The target is FliS, a flagellar secretion chaperone from Borreliaceae: MIAKENIYKQTQINTSNPLSILIMLYDKAIQDLKVAKELIQDGNWQNGIKANEKIFHAQEIITELMSTLNFEQGGNISTNLLSIYSFLNKELENVLLKKEIHKIDNVIKQLQILNLAWKKLGKKENNITHNKLGINIVS

The starting binder is an antibody Fv: VH: QVQLVQSGAEVKKPGASVKVSCKAFGYSLSGYLIHWVRQAPGQGLEWVGWIDIDDGNTNYAQKFQGRVTMTRDTSISTAYMELSRLRSDDTAVYYCARSFFPFSAFRIWGQGTMVTVSS VL: DIQMTQSPSSVSASVGDRVTIACRASESINLRLNWYQQRPGKAPQLLIYAAFMLQSGVPSRFSGSGSGTDFTLTINSLQPEDFATYYCQQNTNGIATFGGGTKLEIK

Predicted complex (target, then binder):
Amino acid sequence: MIAKENIYKQTQINTSNPLSILIMLYDKAIQDLKVAKELIQDGNWQNGIKANEKIFHAQEIITELMSTLNFEQGGNISTNLLSIYSFLNKELENVLLKKEIHKIDNVIKQLQILNLAWKKLGKKENNITHNKLGINIVS
Amino acid sequence: QVQLVQSGAEVKKPGASVKVSCKAFGYSLSGYLIHWVRQAPGQGLEWVGWIDIDDGNTNYAQKFQGRVTMTRDTSISTAYMELSRLRSDDTAVYYCARSFFPFSAFRIWGQGTMVTVSS
Amino acid sequence: DIQMTQSPSSVSASVGDRVTIACRASESINLRLNWYQQRPGKAPQLLIYAAFMLQSGVPSRFSGSGSGTDFTLTINSLQPEDFATYYCQQNTNGIATFGGGTKLEIK
């Protein structure tokens, strides 16, 4: 938890591969949601508080993914990703406010599908620019 | 409910230092940043800097480099901002605010601390 | 640093009016634009993040739009509690800057 936040916070001054940073953010959000799901299943009241914090952390990561979108370069990809990210954050809001816990699984699944697509794209392209993908993760 | 509670108003003379505290209640500050923002009377908001609560790393606005020091004590969920070599135009309300990433919105704000610098 | 230009600096309006506040960044910030509301004598409070996302508990009469350099905050059907000062803010590169503020006054 703490180590993943430190890595991302340091990228504000780091110029490392934007696609690898993107994949790391997805992995972190997915991991947070999996932990939240396990904490909820345990039924402990303290674990319920910790689960909400994990869901909030995942929402912050998704918000960052949303905030980096570049519509000038990304076209339809950026528009589609904006729709997806907005939907996922609203679904997690419903988990927090309405206790619709089953939605965590759907959010995890959608993030996993996107993460796999990014990983496959990274294997095919040595010099992918984040602007062409409609993503601008700047240091 | 998470709440940031700041130390009380301060009156200082030019050349002195002031240290403002910001204590979190409800949840710890672990995993978050604390930003400091000031507002001179009748003026807008001015960002001073942030501190990463976990590792103590800081980033200060250029205007405050060399005069501001931000610290934290994780054992009591408290962040501090110290401003040295005070002058009259440092008179302002100083707010702390919490964010998750350096790029994240400031979702939770303290009530503000009035610092008055007068001779 | 990225400069944030906010207009108008003040606006006079009546309850029920529609008000639009503009914010311009000196360079592209994508969607990294936040809006804060500050009622007299109170701390600022987050209103909108990521240019268009309403913070939890914010009424739906508030909306944000824009991307890149030009952003807009819209208040539909102004209410008495909306008379406040509004600030836009960017935090790209871990350096935050605020717009100059827009004071919304009752007519």
């Amino acid at each position: 938890m703490i180590a993943k936040e430190n890595i991302y916070k340091q990228t504000q001054i780091n110029t490392s591969n934007p696609l690898s940073i993107l994949i790391m953010l997805y992995d972190k959000a997915i991991q947070d949601l999996k932990v939240a799901k396990e904490l909820i299943q345990d039924g402990n009241w303290q674990n319920g508080i910790k689960a909400n914090e994990k869901i909030f952390h995942a929402q912050e990561i998704i918000t960052e993914l949303m905030s980096t979108l570049n519509f000038e370069q990304g076209g339809n990809i950026s528009t589609n990703l904006l729709s997806i990210y907005s939907f996922l954050n609203k679904e997690l809001e419903n988990v927090l406010l309405k206790k619709e816990i089953h939605k965590i699984d759907n959010v995890i699944k959608q993030l996993q599908i996107l993460n796999l697509a990014w990983k496959k794209l990274g294997k095919k392209e040595n010099n992918i620019t984040h602007n062409k993908l409609g993503i601008n993760i700047v240091s | 409910q998470v709440q940031l509670v700041q130390s009380g108003a301060e009156v200082k003379k030019p050349g002195a230092s002031v240290k403002v505290s910001c204590k979190a209640f409800g949840y710890s500050l672990s995993g978050y940043l604390i930003h400091w923002v000031r507002q001179a009377p009748g003026q807008g908001l001015e960002w001073v800097g942030w501190i990463d609560i976990d590792d103590g790393n800081t980033n200060y606005a250029q205007k405050f480099q060399g005069r501001v020091t931000m610290t934290r004590d994780t054992s009591i969920s408290t962040a501090y901002m110290e401003l040295s070599r005070l002058r009259s135009d440092d008179t302002a309300v100083y707010y702390c605010a919490r964010s998750f990433f350096p790029f994240s919105a400031f979702r939770i704000w303290g009530q503000g601390t009035m610092v008055t610098v007068s001779s | 640093d990225i400069q944030m230009t906010q207009s108008p600096s003040s606006v006079s309006a009546s309850v029920g009016d529609r008000v639009t506040i503009a914010c311009r960044a000196s360079e592209s910030i994508n969607l990294r634009l936040n809006w804060y509301q500050q009622r007299p004598g109170k701390a600022p409070q987050l209103l909108i993040y990521a240019a268009f996302m309403l913070q939890s508990g914010v009424p739906s009469r508030f909306s944000g739009s824009g991307s890149g350099t030009d952003f807009t905050l819209t208040i539909n059907s102004l209410q008495p509690e909306d008379f406040a000062t509004y600030y836009c803010q960017q935090n790209t590169n871990g350096i935050a800057t605020f717009g100059g503020g827009t004071k919304l006054e009752i007519k």

The site is mostly helical. VH CDR3 sits against the target's acidic Glu60 and Glu64, while VL covers Met66, Ser67 and the loop that follows. Binder residues carry a VH or VL prefix and are numbered sequentially along each chain, and unprefixed residues belong to FliS. Every structure and outcome here is a computed prediction, with nothing measured at the bench.

## Round 1: VL R32K

The swap VL R32K is predicted to be harmful. VL Arg32 forms a salt bridge with Glu64 and rests against Ser67. Lysine preserves the charge, but the complex cannot be modelled reliably, so the cause is unclear. The starting design remains the running best.

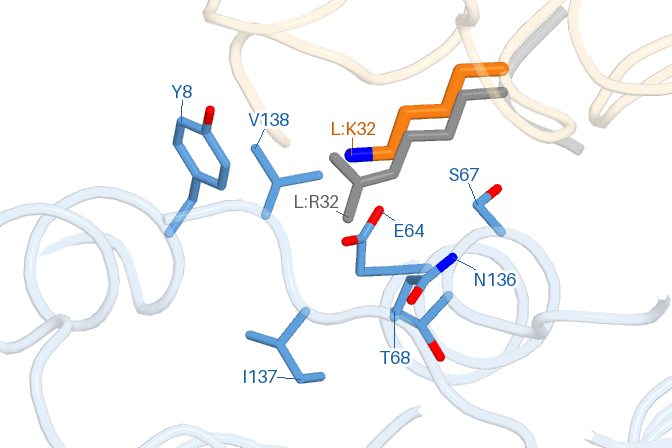
VL R32K beside target Glu64 and Ser67, with the old side chain gray, the new one orange and target residues blue. Throughout, dashed lines are the polar contacts of just the one model drawn; the text follows the consensus of the predictions, so the two can differ.

## Round 2: VH F103S, VL R32K

Paired with VH F103S, the same VL R32K is predicted to be helpful. VH Phe103 lay against Tyr8 and Glu64, whereas serine hydrogen-bonds to Glu64. VL Lys32 keeps the contacts arginine made. Only the serine separates this design from round 1, suggesting that, with lysine present, the carboxylate prefers a small hydroxyl neighbour to a phenyl ring. Both swaps carry forward.

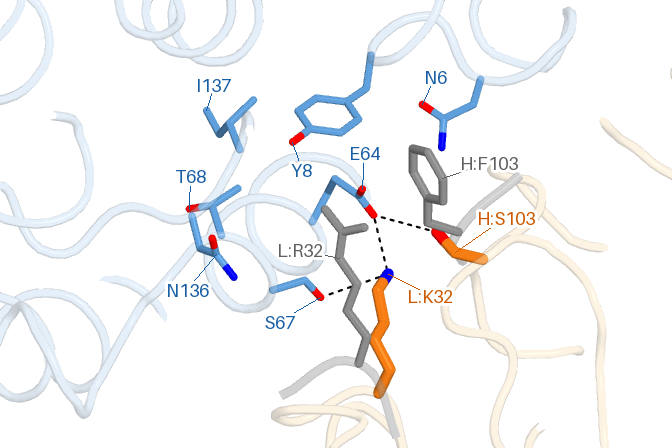
VH F103S and VL R32K with target Tyr8, Glu64 and Ser67.

## Round 3: VH R107Y, VL N93F

Together, VH R107Y and VL N93F are predicted to be very harmful. VH Arg107 makes a salt bridge to Glu60 that tyrosine cannot replace, while VL Asn93 has no stable target partner. The lost charge is a plausible cause, but no dependable pose emerges and neither swap is isolated. Both are dropped.

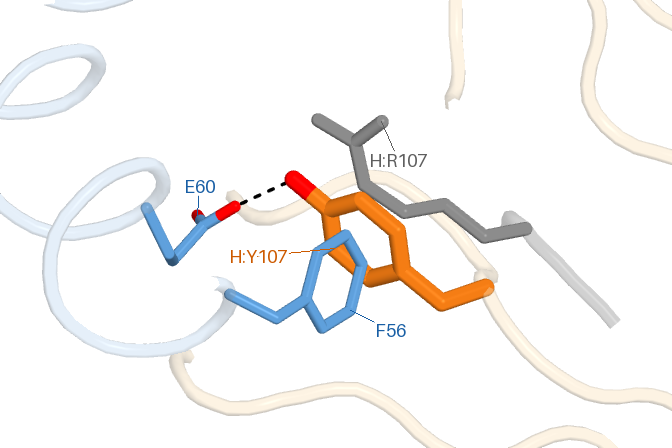
VH R107Y near target Phe56 and Glu60.

## Round 4: VH D54W, VH F100N

Combining VH D54W with VH F100N is predicted to do substantial harm, so the running best stands. VH Asp54 only grazes Met1, but VH Phe100 lies against His57 and Glu60. Asparagine may offer too little surface, or tryptophan may crowd CDR2. The modelled placement is too uncertain to tell.

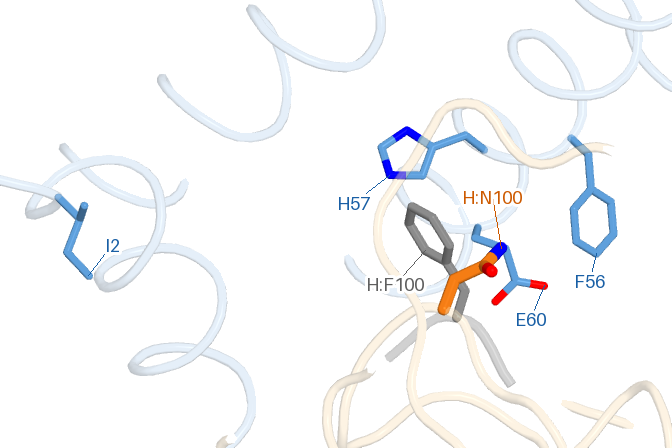
VH F100N with target Phe56, His57 and Glu60.

## Round 5: VH Y27M, VH S103M

The pair VH Y27M and VH S103M is predicted to be severely harmful and is discarded. In the running best, VH Tyr27 leans on Glu53 and VH Ser103 hydrogen-bonds to Glu64. Methionine supplies neither the ring nor the hydroxyl, and either loss might explain why no convincing complex forms.

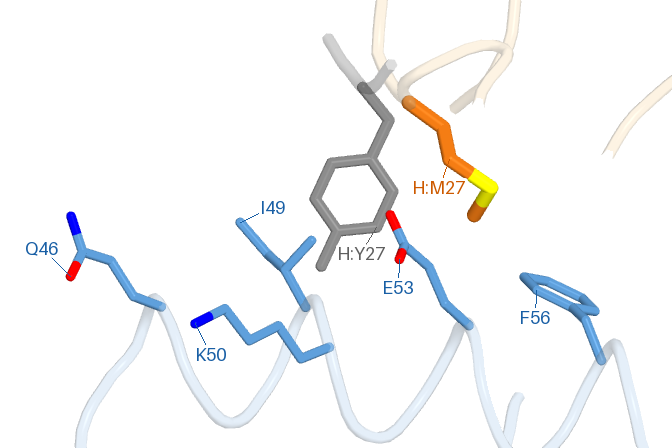
VH Y27M near target Ile49 and Glu53.

## Round 6: VH Y27F, VH S104M

Swapping in VH Y27F and VH S104M is predicted to be harmful. VH Phe27 only brushes Glu53, and VH Met104 reaches Tyr8 where serine skimmed Glu60. The Fv shifts, bringing VH Pro102 against Glu64 and giving VH Ser103 a hydrogen bond to Glu60. However, VH Tyr32 loses its hydrogen bond to His57, and VH Phe101 leaves Ile61 and Glu64. The losses seem to outweigh the gains, and neither swap stays.

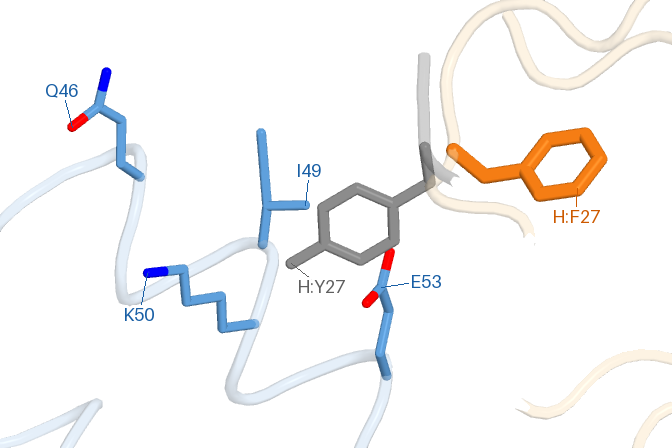
VH Y27F beside target Ile49, Lys50 and Glu53.

## Round 7: VH F101L, VL N30G

VH F101L with VL N30G is predicted to be very harmful and is rejected. VH Phe101 covers Ile61 and Glu64, and VL Asn30 hydrogen-bonds to the Leu69 backbone. Leucine offers less surface, while glycine removes a side chain and may loosen VL CDR1. Without a trustworthy pose, either could be responsible.

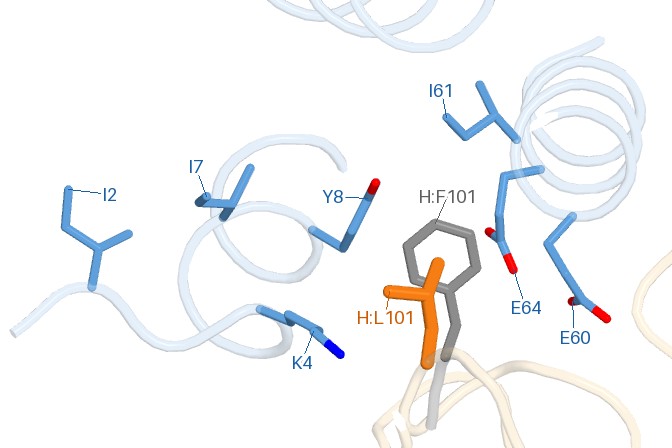
VH F101L among target Tyr8, Ile61 and Glu64.

## Round 8: VH D52E, VL Y49H

Considerable harm is predicted for VH D52E plus VL Y49H, so neither is kept. VH Asp52 paired with Lys9 at the start but has no lasting contact in the running best. VL Tyr49, a framework residue, sits against Thr63. The smaller, more polar histidine may cover it poorly, though the variant cannot be placed well enough to check.

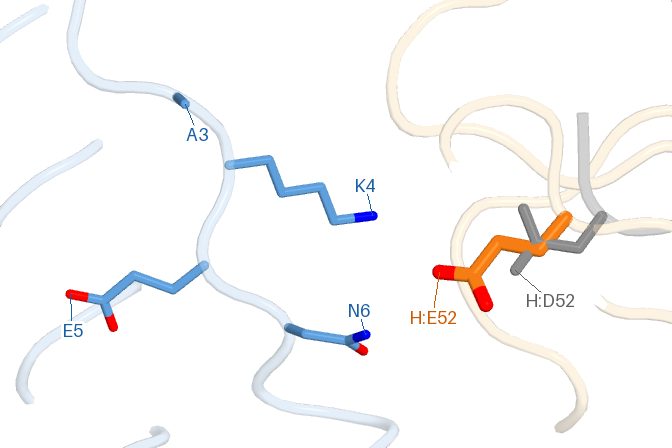
VH D52E near target Lys4, Glu5 and Asn6.

## Round 9: VH F100S, VL N30M

Introducing VH F100S and VL N30M is predicted to be harmful. VH Ser100 still meets Glu60 but gives up His57, and VL Met30 trades the Leu69 backbone hydrogen bond for packing against Thr68. As the Fv moves, VH Trp50 finds Ile13 and VH Ser103 hydrogen-bonds to Gln12, but VH Tyr32 loses His57 and VH Phe101 loses Glu64. Those losses echo round 6, hinting that this helix face matters. The running best is unchanged.

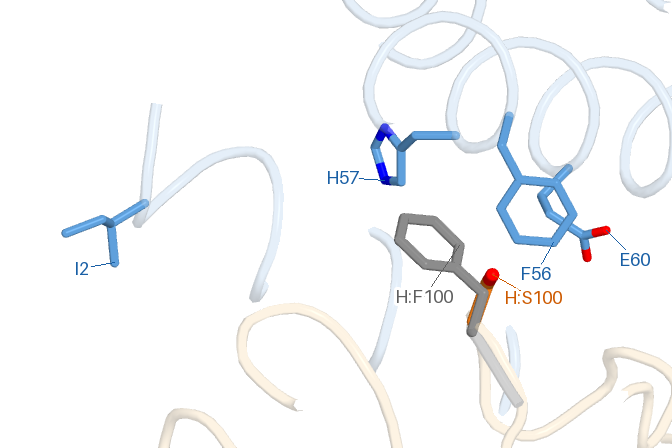
VH F100S with target His57 and Glu60.

## Round 10: VH F101L

On its own, VH F101L is predicted to be harmless, though it brings no gain and is not adopted. Leucine keeps the packing against Glu64 and loses Ile61, so the ring appears dispensable. The harm in round 7 therefore points to VL N30G, alone or in combination.

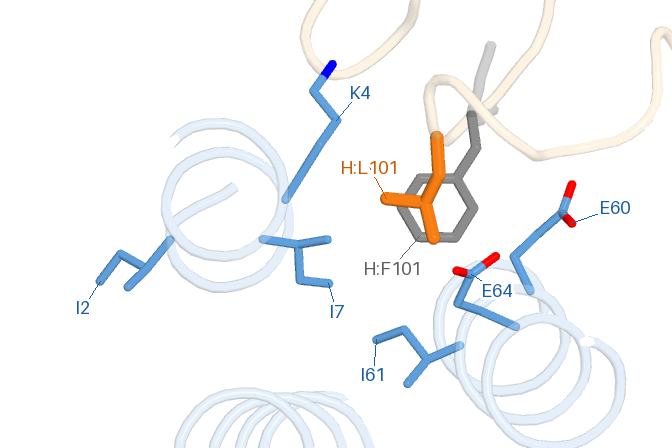
VH F101L beside target Glu60, Ile61 and Glu64.

## Round 11: VH D52N, VH F100R

VH D52N and VH F100R are jointly predicted to be very harmful and are set aside. VH Asp52 has no firm contact to lose, whereas VH Phe100 covers His57 and Glu60. Arginine might seem a natural partner for Glu60, yet no credible pose results. Each replacement of VH Phe100 has fared badly, although always alongside another swap.

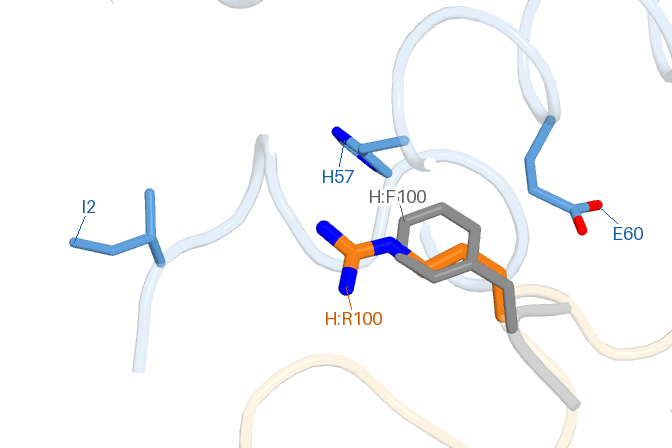
VH F100R near target Ile2, His57 and Glu60.

## Round 12: VH D52E

Taken alone, VH D52E is predicted to be harmless, leaving the running best in place. The longer side chain just reaches Tyr8 and Lys9, and VH Asp55 gains a salt bridge to Lys9, with no net benefit. This implicates VL Y49H, or the pairing, in round 8.

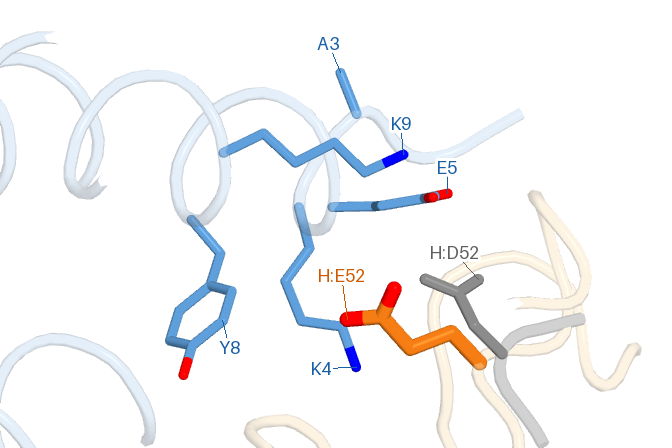
VH D52E with target Tyr8 and Lys9.

## Round 13: VH P102A, VL N30R

The combination of VH P102A and VL N30R is predicted to be helpful. The pose adjusts, and VL Arg30 hydrogen-bonds to the backbone of Thr68 instead of Leu69 while lying along Thr68, Asn70 and Asn136. VH Ala102 lightly contacts Glu5 and Lys9, where proline had no consistent partner. Arginine's reach may suit this loop, and alanine may relax VH CDR3, but their contributions cannot be separated. Both join the running best.

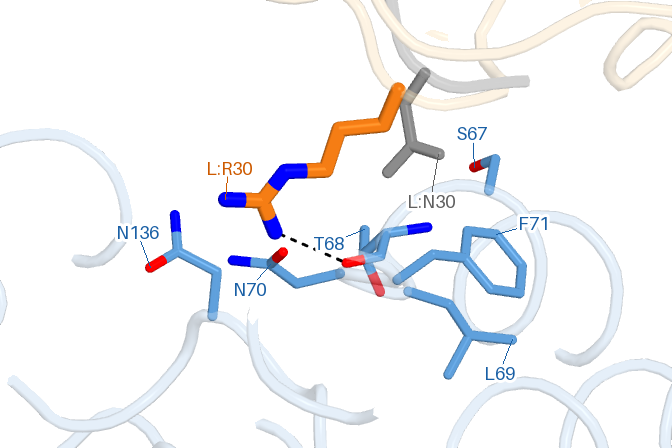
VL N30R beside target Thr68, Leu69, Asn70 and Asn136.

## Round 14: VH R107E, VL F52H

Adding VH R107E and VL F52H is predicted to be severely harmful. VH Glu107 puts a negative charge next to Glu60 where there was a salt bridge. VL His52 loses the phenylalanine's packing against Met66, Leu82 and Ser86, and the backbone hydrogen bond between VL Leu31 and Ser67 also goes. Repulsion and lost hydrophobic cover may both contribute, and neither swap is retained.

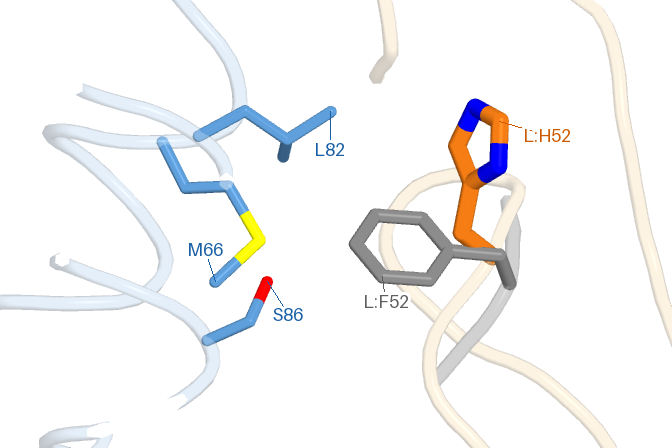
VL F52H with target Met66, Leu82 and Ser86.

## Round 15: VH A105P

The single swap VH A105P is predicted to be helpful and carries forward. Alanine had no regular contact and proline only grazes Glu60, so direct contact explains little. Elsewhere, VH Asn57 gains packing and a hydrogen bond with Gln10, and VL Leu31 reaches Leu82, while VL Phe52 leaves Met66. Proline may hold VH CDR3 in a shape that seats the other loops better.

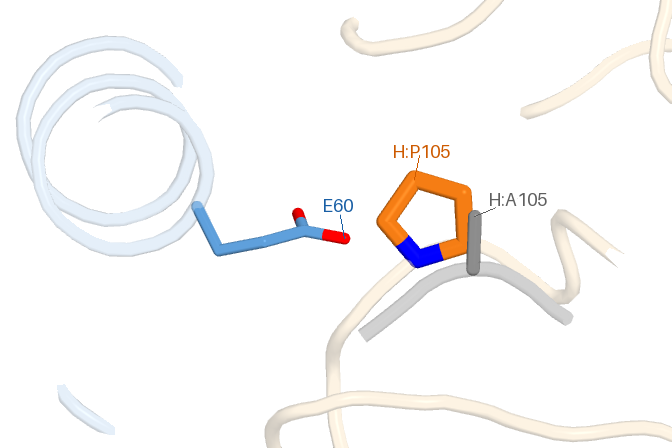
VH A105P near target Glu60.

## Round 16: VL L33V

VL L33V is predicted to be harmless but no better, and it is not kept. Neither leucine nor valine engages the target here, consistent with a conservative change away from the contact surface.

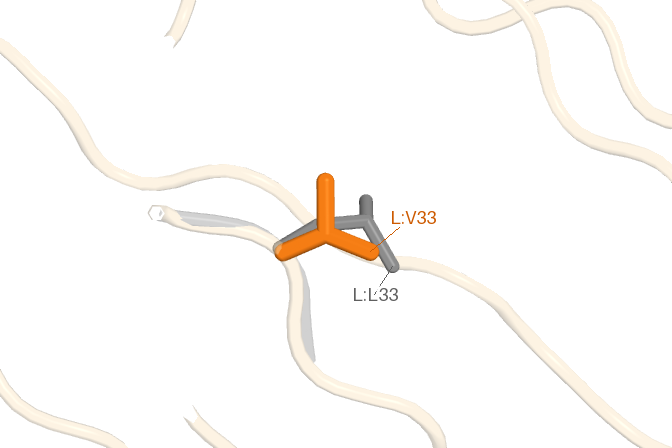
VL L33V, with no target residue close enough to draw.

## The resulting design

The overall best is the round 15 design, predicted to be far better than the start. It carries VH P102A, F103S and A105P, together with VL N30R and R32K.

Its sequence is: VH: QVQLVQSGAEVKKPGASVKVSCKAFGYSLSGYLIHWVRQAPGQGLEWVGWIDIDDGNTNYAQKFQGRVTMTRDTSISTAYMELSRLRSDDTAVYYCARSFFASSPFRIWGQGTMVTVSS VL: DIQMTQSPSSVSASVGDRVTIACRASESIRLKLNWYQQRPGKAPQLLIYAAFMLQSGVPSRFSGSGSGTDFTLTINSLQPEDFATYYCQQNTNGIATFGGGTKLEIK

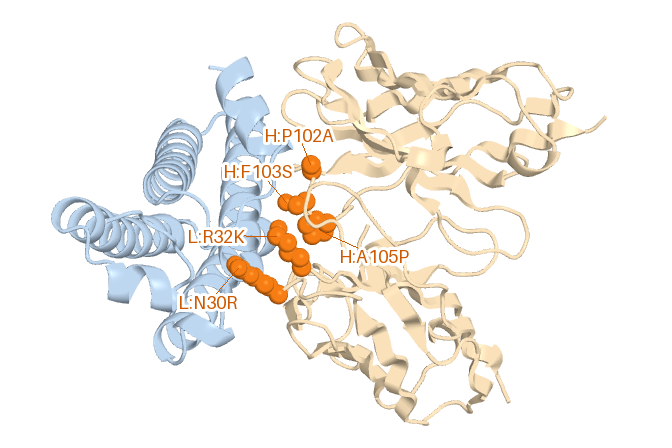
The whole final complex, with the target pale blue, the binder pale orange and side chains that differ from the start as orange spheres.

The predictions favor a binder that meets the acidic helix with positive charges and hydrogen-bond donors: VH Arg107 at Glu60, and a small VH Ser103 together with VL Lys32 at Glu64. Beside these they favor hydrophobic packing, apparently an aromatic ring at VH 100 against His57 and either phenylalanine or leucine at VH 101. Proline suits VH 105, and in the final model VH CDR2 gathers polar side chains around Gln10 while the VH Ala102 backbone bonds to Lys9.

On the VL side, the favored design has a long donor, VL Arg30, at the Thr68 backbone, VL Leu31 bonded backbone to backbone with Ser67, and VL Tyr49 on Thr63. The nonpolar VL Phe52 and VL Met53 cover Leu82 and Met66.

Mostly on the evidence of paired swaps, the predictions argue against removing or reversing the charge at VH 107, polar residues at VH 100, bulky hydrophobes at VH 103, glycine at VL 30, and histidine at VL 49 or VL 52.